# Editing a minibinder against TipA

The surface covered by the binder was a largely helical patch of TipA, a bacterial transcriptional activator. It presented a tyrosine among small polar side chains, flanked by arginines, a lysine and an aspartate.

The target: MATYTIREVAQRFHVQTSTLRYYEDQGLLCDVERDDAGRRVYTDSHIGRLEAIACFKHAGMSIDELKRFFAYEKDERAHIADMLELLESRHQAILKQRAALEEAYMHVLRKLHLYRDIQHSIETGAPYPDWANYDGKDFRADDQ

The starting binder, of 72 residues: GAMSKSELMLKYYAEENDDDDDDDADDGSPAAKIARYKRALAGLREQARLDPTPEVLQQIAFFEEYIAQLEQ

All structures were computed, and every verdict on binding was a prediction drawn from a modeled interface, never a measurement. Each mutant was made from the best binder so far, the template, and compared with it.

## Arginine in place of Lys33

This edit was predicted to diminish binding sharply. Lys33, in the binder's second helix, had lain against target Asp25 in a salt bridge. Arginine kept the charge, yet no reliable complex emerged, so perhaps its broader tip fitted poorly.

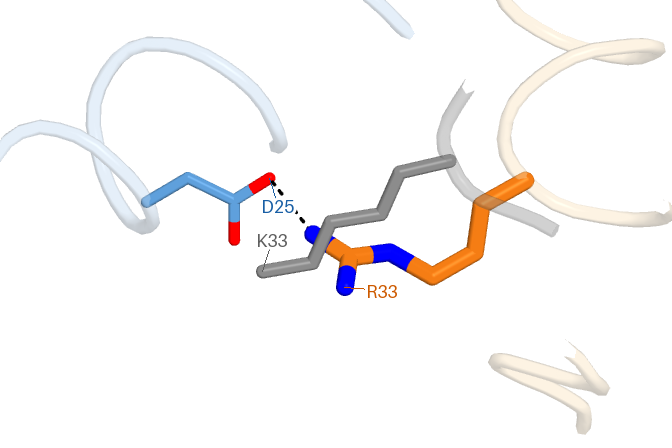
Arginine in place of Lys33 near target Asp25, with the old side chain gray, the new orange and target residues blue. Each close-up shows one of several predicted models, with close polar atoms joined by dashes; some don't hold up in repeat predictions, and the text doesn't count them.

## Threonine in place of Phe63

Predicted affinity decreased steeply. From the third helix, Phe63 had covered target Ser18, Thr19 and Tyr22. Threonine was probably too small to fill that space, and the binder's placement became uncertain.

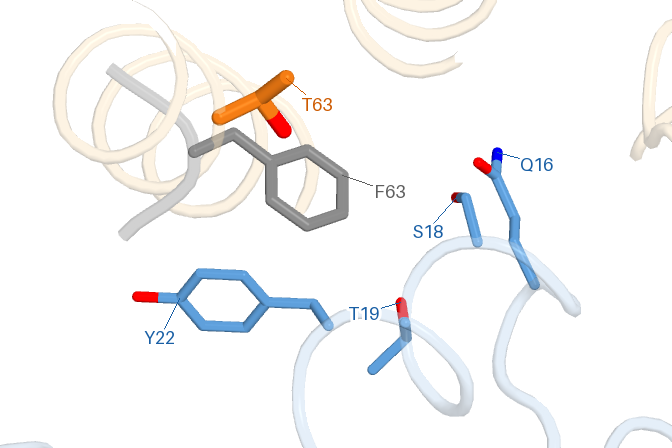
Threonine in place of Phe63, with target Ser18, Thr19 and Tyr22.

## Asparagine in place of Phe62

This mutant was expected to be a stronger binder, and became the template. The neighboring phenylalanine had touched target Tyr22, Lys57 and Ile63, whereas asparagine kept only Tyr22. The binder's acidic loop gained contacts with target Arg21 and Arg39, but the third helix lost others, leaving the improvement without a clear explanation.

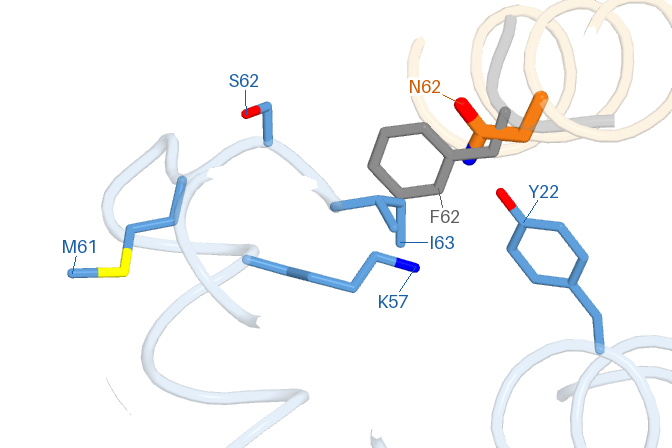
Asparagine in place of Phe62, with target Tyr22, Lys57 and Ile63.

## Valine in place of Gly43

Predicted binding was improved, and valine was kept. Glycine had made no lasting contact from the second helix. Valine rested against target Gln16, which also gained a hydrogen bond from the backbone of binder Ala40. The added bulk plausibly filled a gap.

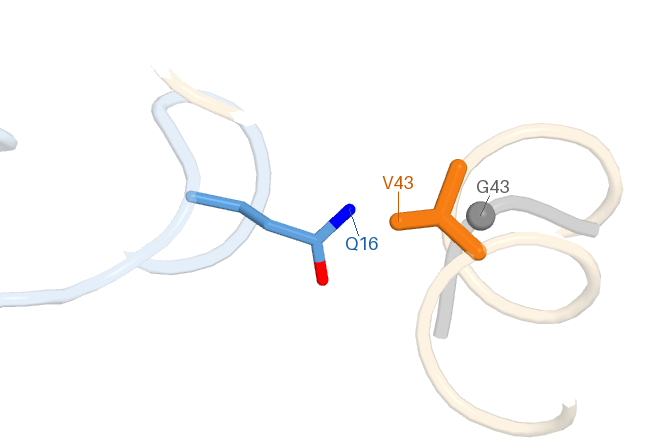
Valine in place of Gly43, beside target Gln16.

## Glutamate in place of Asp20

Predicted binding was essentially unchanged, so the template stood. Neither acid held on to the target from this loop position.

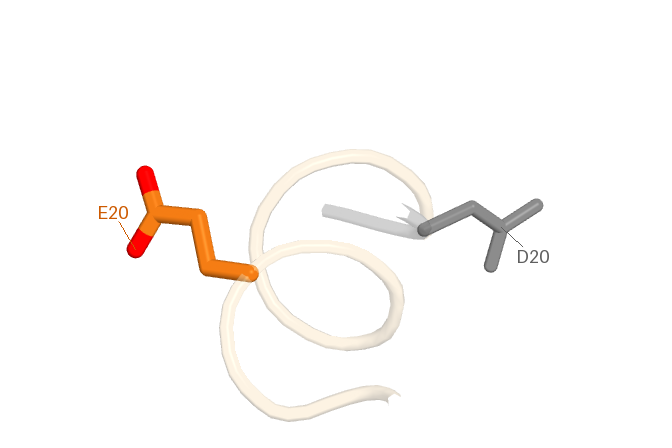
Glutamate in place of Asp20, with the old binder overlaid on the new pose and no target residue close enough to draw.

## Serine in place of Arg36 and glutamine in place of Asn62

The pair was predicted to diminish binding. Binder Arg36 had leaned on target Arg21 despite their like charges, and serine hardly reached it. Glutamine still met target Tyr22, while binder Ala40 lost its bond to Gln16. Lost packing may have outweighed relief from repulsion, though either edit could have been responsible.

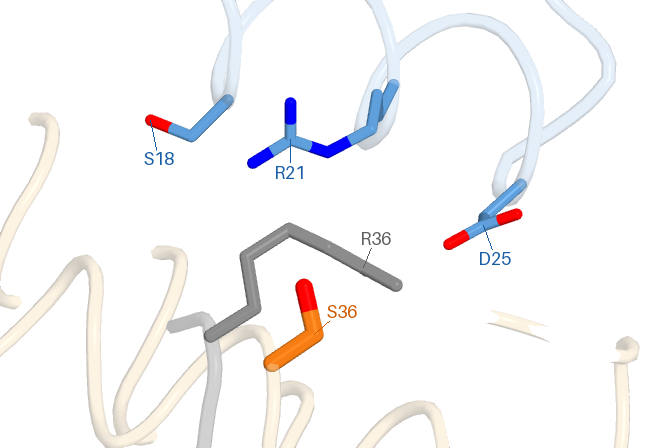
Serine in place of Arg36, with target Ser18, Arg21 and Asp25.

## Leucine in place of Tyr66

This was expected to be a much weaker binder. Tyr66, late in the third helix, had lain across target Tyr22 and Asp25. With leucine no dependable arrangement was found, suggesting that greasiness could not replace the ring's reach and flat face.

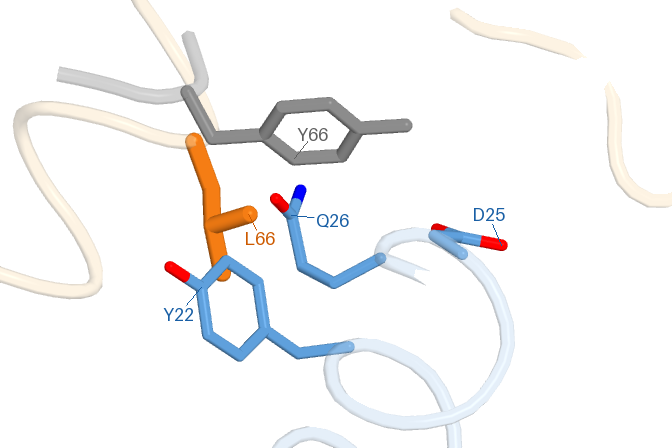
Leucine in place of Tyr66, overlaid on the earlier pose, with target Tyr22, Asp25 and Gln26.

## Tryptophan in place of Asn17 and of Asp21, and leucine in place of Tyr37

Predicted affinity decreased greatly, and the complex could not be modeled with confidence. Binder Asn17 and Asp21 had only grazed the target. Tyr37 had packed against target Ser18 and Tyr22, hydrogen bonding to Asp25 and the Tyr22 backbone. Its loss was a likely cause, but the bulky tryptophans could also have interfered.

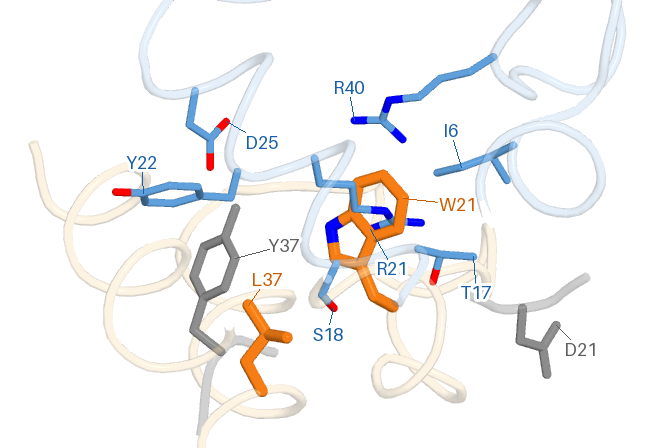
Leucine in place of Tyr37 and tryptophan in place of Asp21, overlaid on the earlier pose, with target Ser18, Arg21, Tyr22 and Asp25.

## Threonine in place of Asn17, and glutamine in place of Asp27 and of Arg36

Predicted binding was reduced. Threonine lost a faint contact with target Arg7, Gln27 brushed target Arg34, and Gln36 scarcely reached target Arg21. The binder shifted, drawing its Tyr37 off Ser18. Replacing Arg36 had again accompanied a decline, though again alongside other edits.

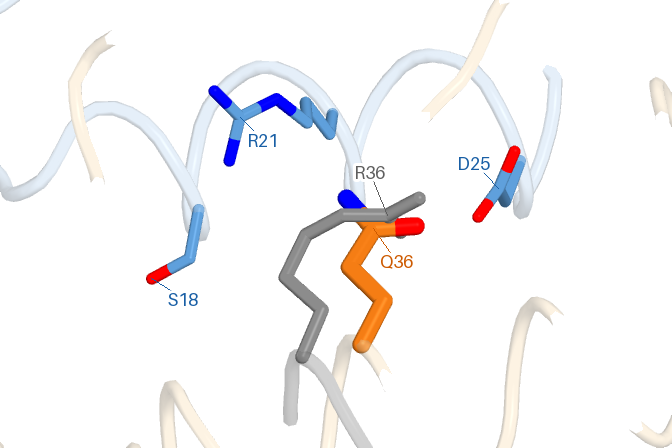
Glutamine in place of Arg36, with target Ser18, Arg21 and Asp25.

## Aspartate in place of Tyr37

Alone, this edit was predicted to diminish binding severely, and it left no trustworthy pose. It removed the ring that had covered target Ser18 and Tyr22, and probably brought an unwelcome negative charge near target Asp25.

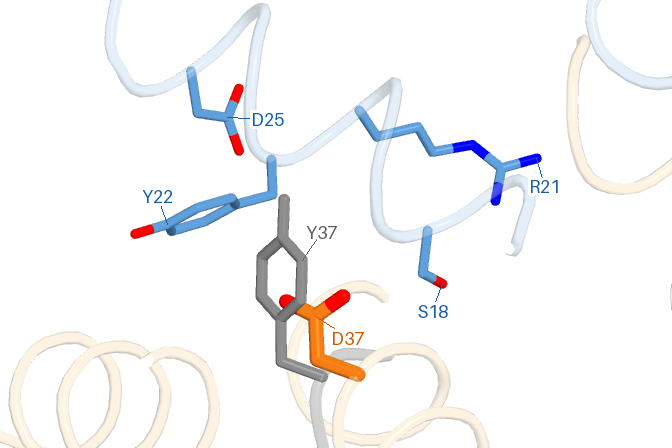
Aspartate in place of Tyr37, with target Ser18, Arg21, Tyr22 and Asp25.

## Glycine in place of Ala40 and aspartate in place of Gln59

Together these were predicted to boost binding, and both were carried forward. Glycine preserved the backbone hydrogen bond to target Gln16. On the third helix, Gln59 had only skimmed the target, but aspartate formed a salt bridge with target Lys57, and binder Glu55 bonded to His58. The charge pair was a plausible contributor.

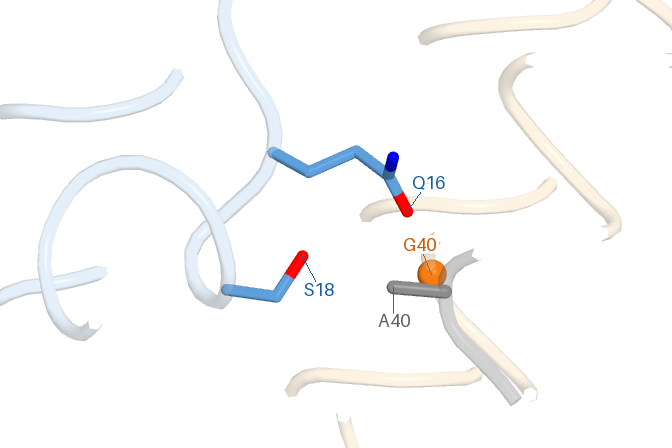
Glycine in place of Ala40, with target Gln16 and Ser18.

## Alanine in place of Asp59

Predicted affinity decreased markedly. The salt bridge to target Lys57 vanished, alanine found no steady partner, and the binder settled differently. This single edit suggested that the acid helped anchor the template.

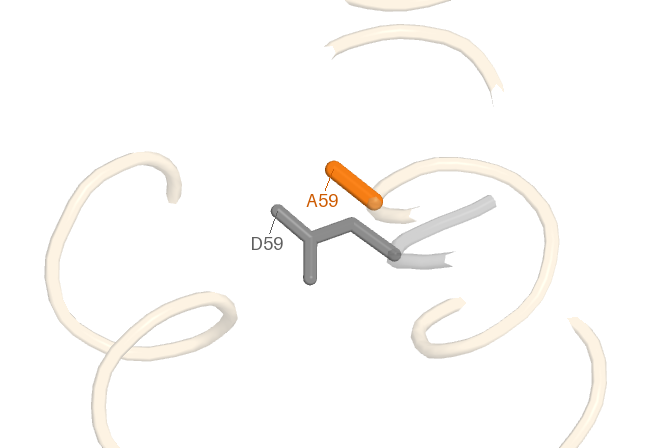
Alanine in place of Asp59, with the old binder overlaid on the new pose and no target residue close enough to draw.

## Tryptophan in place of Asp22, glutamate in place of Ala25 and lysine in place of Asn62

A far weaker binder was expected, with no convincing pose. In the loop, Asp22 had rested on target Arg39 and Ala25 had grazed Arg34, while binder Asn62 had met Tyr22. Losing an acid beside arginines, or adding a lysine near target Lys57, might each have hurt.

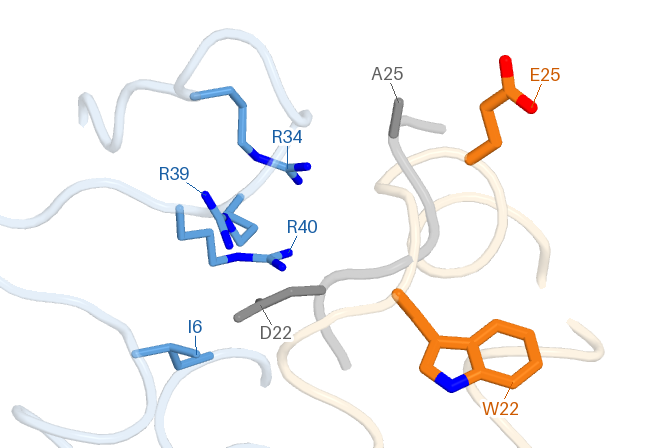
Tryptophan in place of Asp22 and glutamate in place of Ala25, overlaid on the earlier pose, with target Arg34, Arg39 and Arg40.

## Threonine in place of Asn17 and of Asp18, and lysine in place of Gln58

Predicted binding was reduced. In the first helix, Asp18 gave up its salt bridge to target Arg7, which bonded to the backbone of binder Thr17 instead. Lysine moved position 58's hydrogen bond from the backbone of target Met61 to that of Gly60. Its charge may have been unwelcome near Lys57, but no edit was isolated.

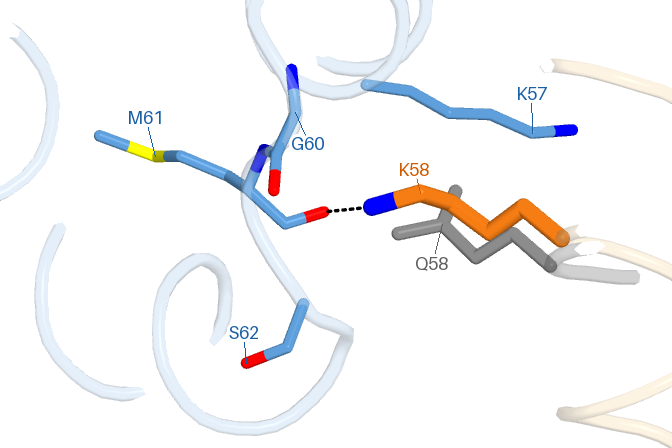
Lysine in place of Gln58, with target Lys57, Gly60 and Met61.

## Alanine in place of Asp18, threonine in place of Asp23 and arginine in place of Glu46

Predicted affinity increased, and this mutant became the template. Ala18 traded the salt bridge with target Arg7 for a backbone hydrogen bond, so that bridge appeared dispensable. Positions 23 and 46 made no steady contact before or after. Binder Tyr13 now met target His14, and Asn17 engaged Val15 and Gln16, suggesting a better seated first helix.

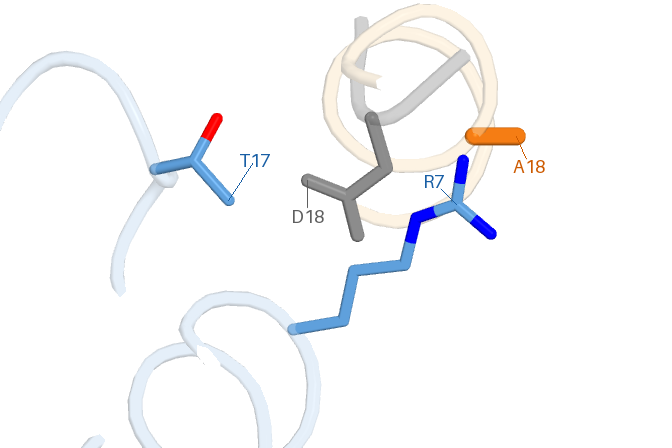
Alanine in place of Asp18, with target Arg7 and Thr17.

## Glutamine in place of Asp19, phenylalanine in place of Tyr37 and valine in place of Gln47

The trio was predicted to boost binding, and was kept. Binder positions 19 and 47 stayed clear of the target. Phenylalanine lost tyrosine's hydrogen bonds but packed against target Ser18, Arg21 and Tyr22. Given the leucine and aspartate mutants, the ring seemed to matter more than the hydroxyl, although the gain belonged to the edits jointly.

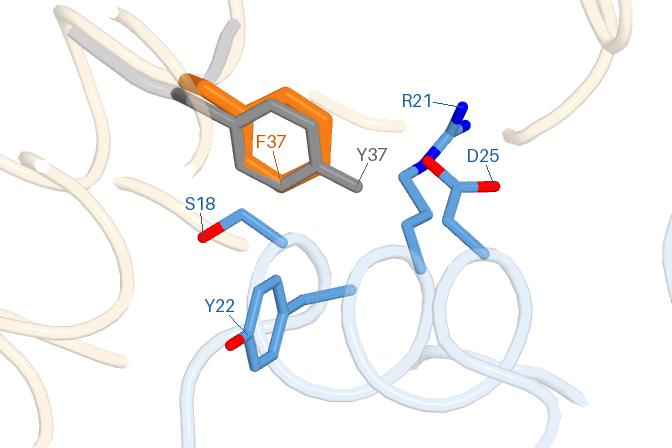
Phenylalanine in place of Tyr37, with target Ser18, Arg21, Tyr22 and Asp25.

## Aspartate in place of Thr23 and of Asn62, and valine in place of Leu50

Predicted binding stayed about level, and the template was retained. Binder position 23 exchanged packing on target Arg39 for a glancing contact with Arg21, and position 50 remained out of contact. Asp62 met target Tyr22 as the similarly shaped asparagine had.

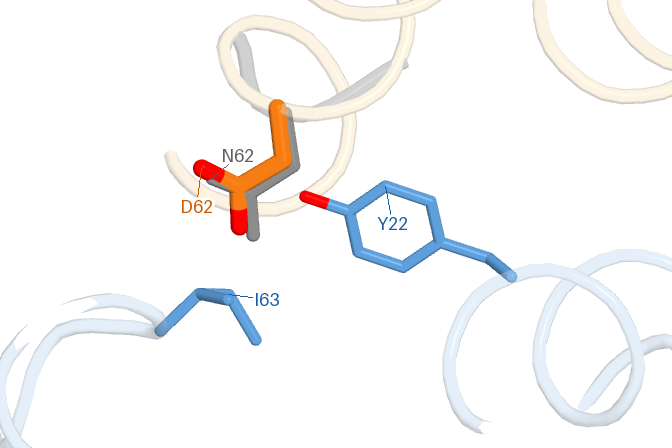
Aspartate in place of Asn62, with target Tyr22 and Ile63.

## Valine in place of Leu10

Predicted affinity hardly moved, and leucine stayed. It had packed against target His14 from the first helix, and the shorter valine only brushed that residue, so the contact probably contributed little.

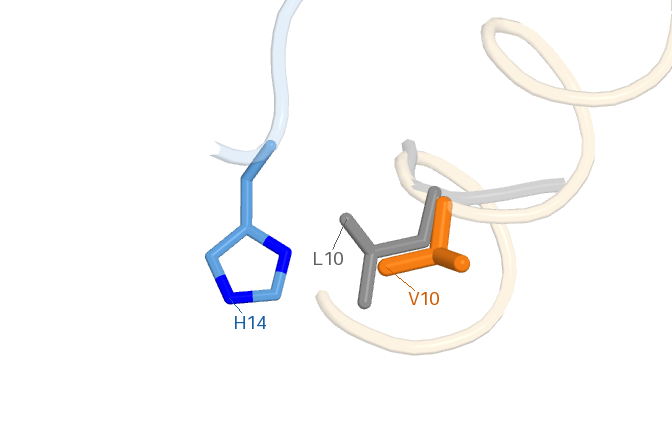
Valine in place of Leu10, beside target His14.

## What the target asked of a binder

The best design was the mutant that introduced Gln19, Phe37 and Val47. It also carried Ala18, Thr23, Gly40, Val43, Arg46, Asp59 and Asn62, and was predicted to bind far more strongly than the start, through a confidently modeled interface.

Its sequence: GAMSKSELMLKYYAEENAQDDDTDADDGSPAAKIARFKRGLAVLRRVARLDPTPEVLQDIANFEEYIAQLEQ

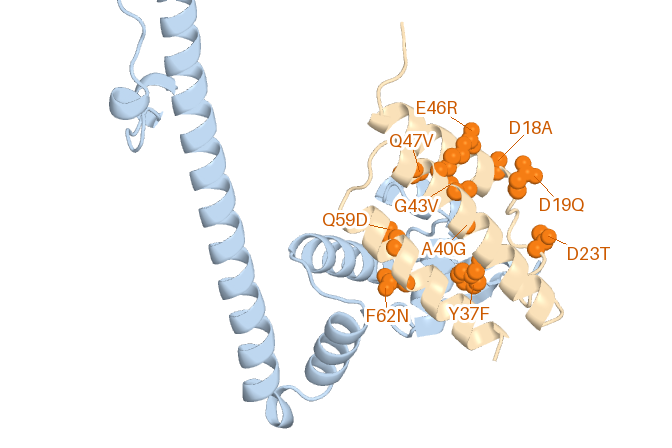
The final complex, with the target pale blue, the binder pale orange and side chains that differ from the start as orange spheres.

The predictions favored aromatic rings at binder positions 37, 63 and 66, gathered around target Tyr22, with a short polar residue at 62. On either side they favored Lys33 opposite target Asp25 and Asp59 opposite target Lys57. Valine at 43 suited target Gln16, and Arg36 seemed worth keeping against target Arg21. In the final model, the binder's loop acids Asp20, Asp22 and Asp27 paired with target Arg21, and Asp22 also with Arg40, although their individual value there was untested.

The changes to avoid, by these predictions, were replacing those three rings with smaller, nonaromatic side chains, putting alanine at 59, and assuming that arginine could stand in for Lys33.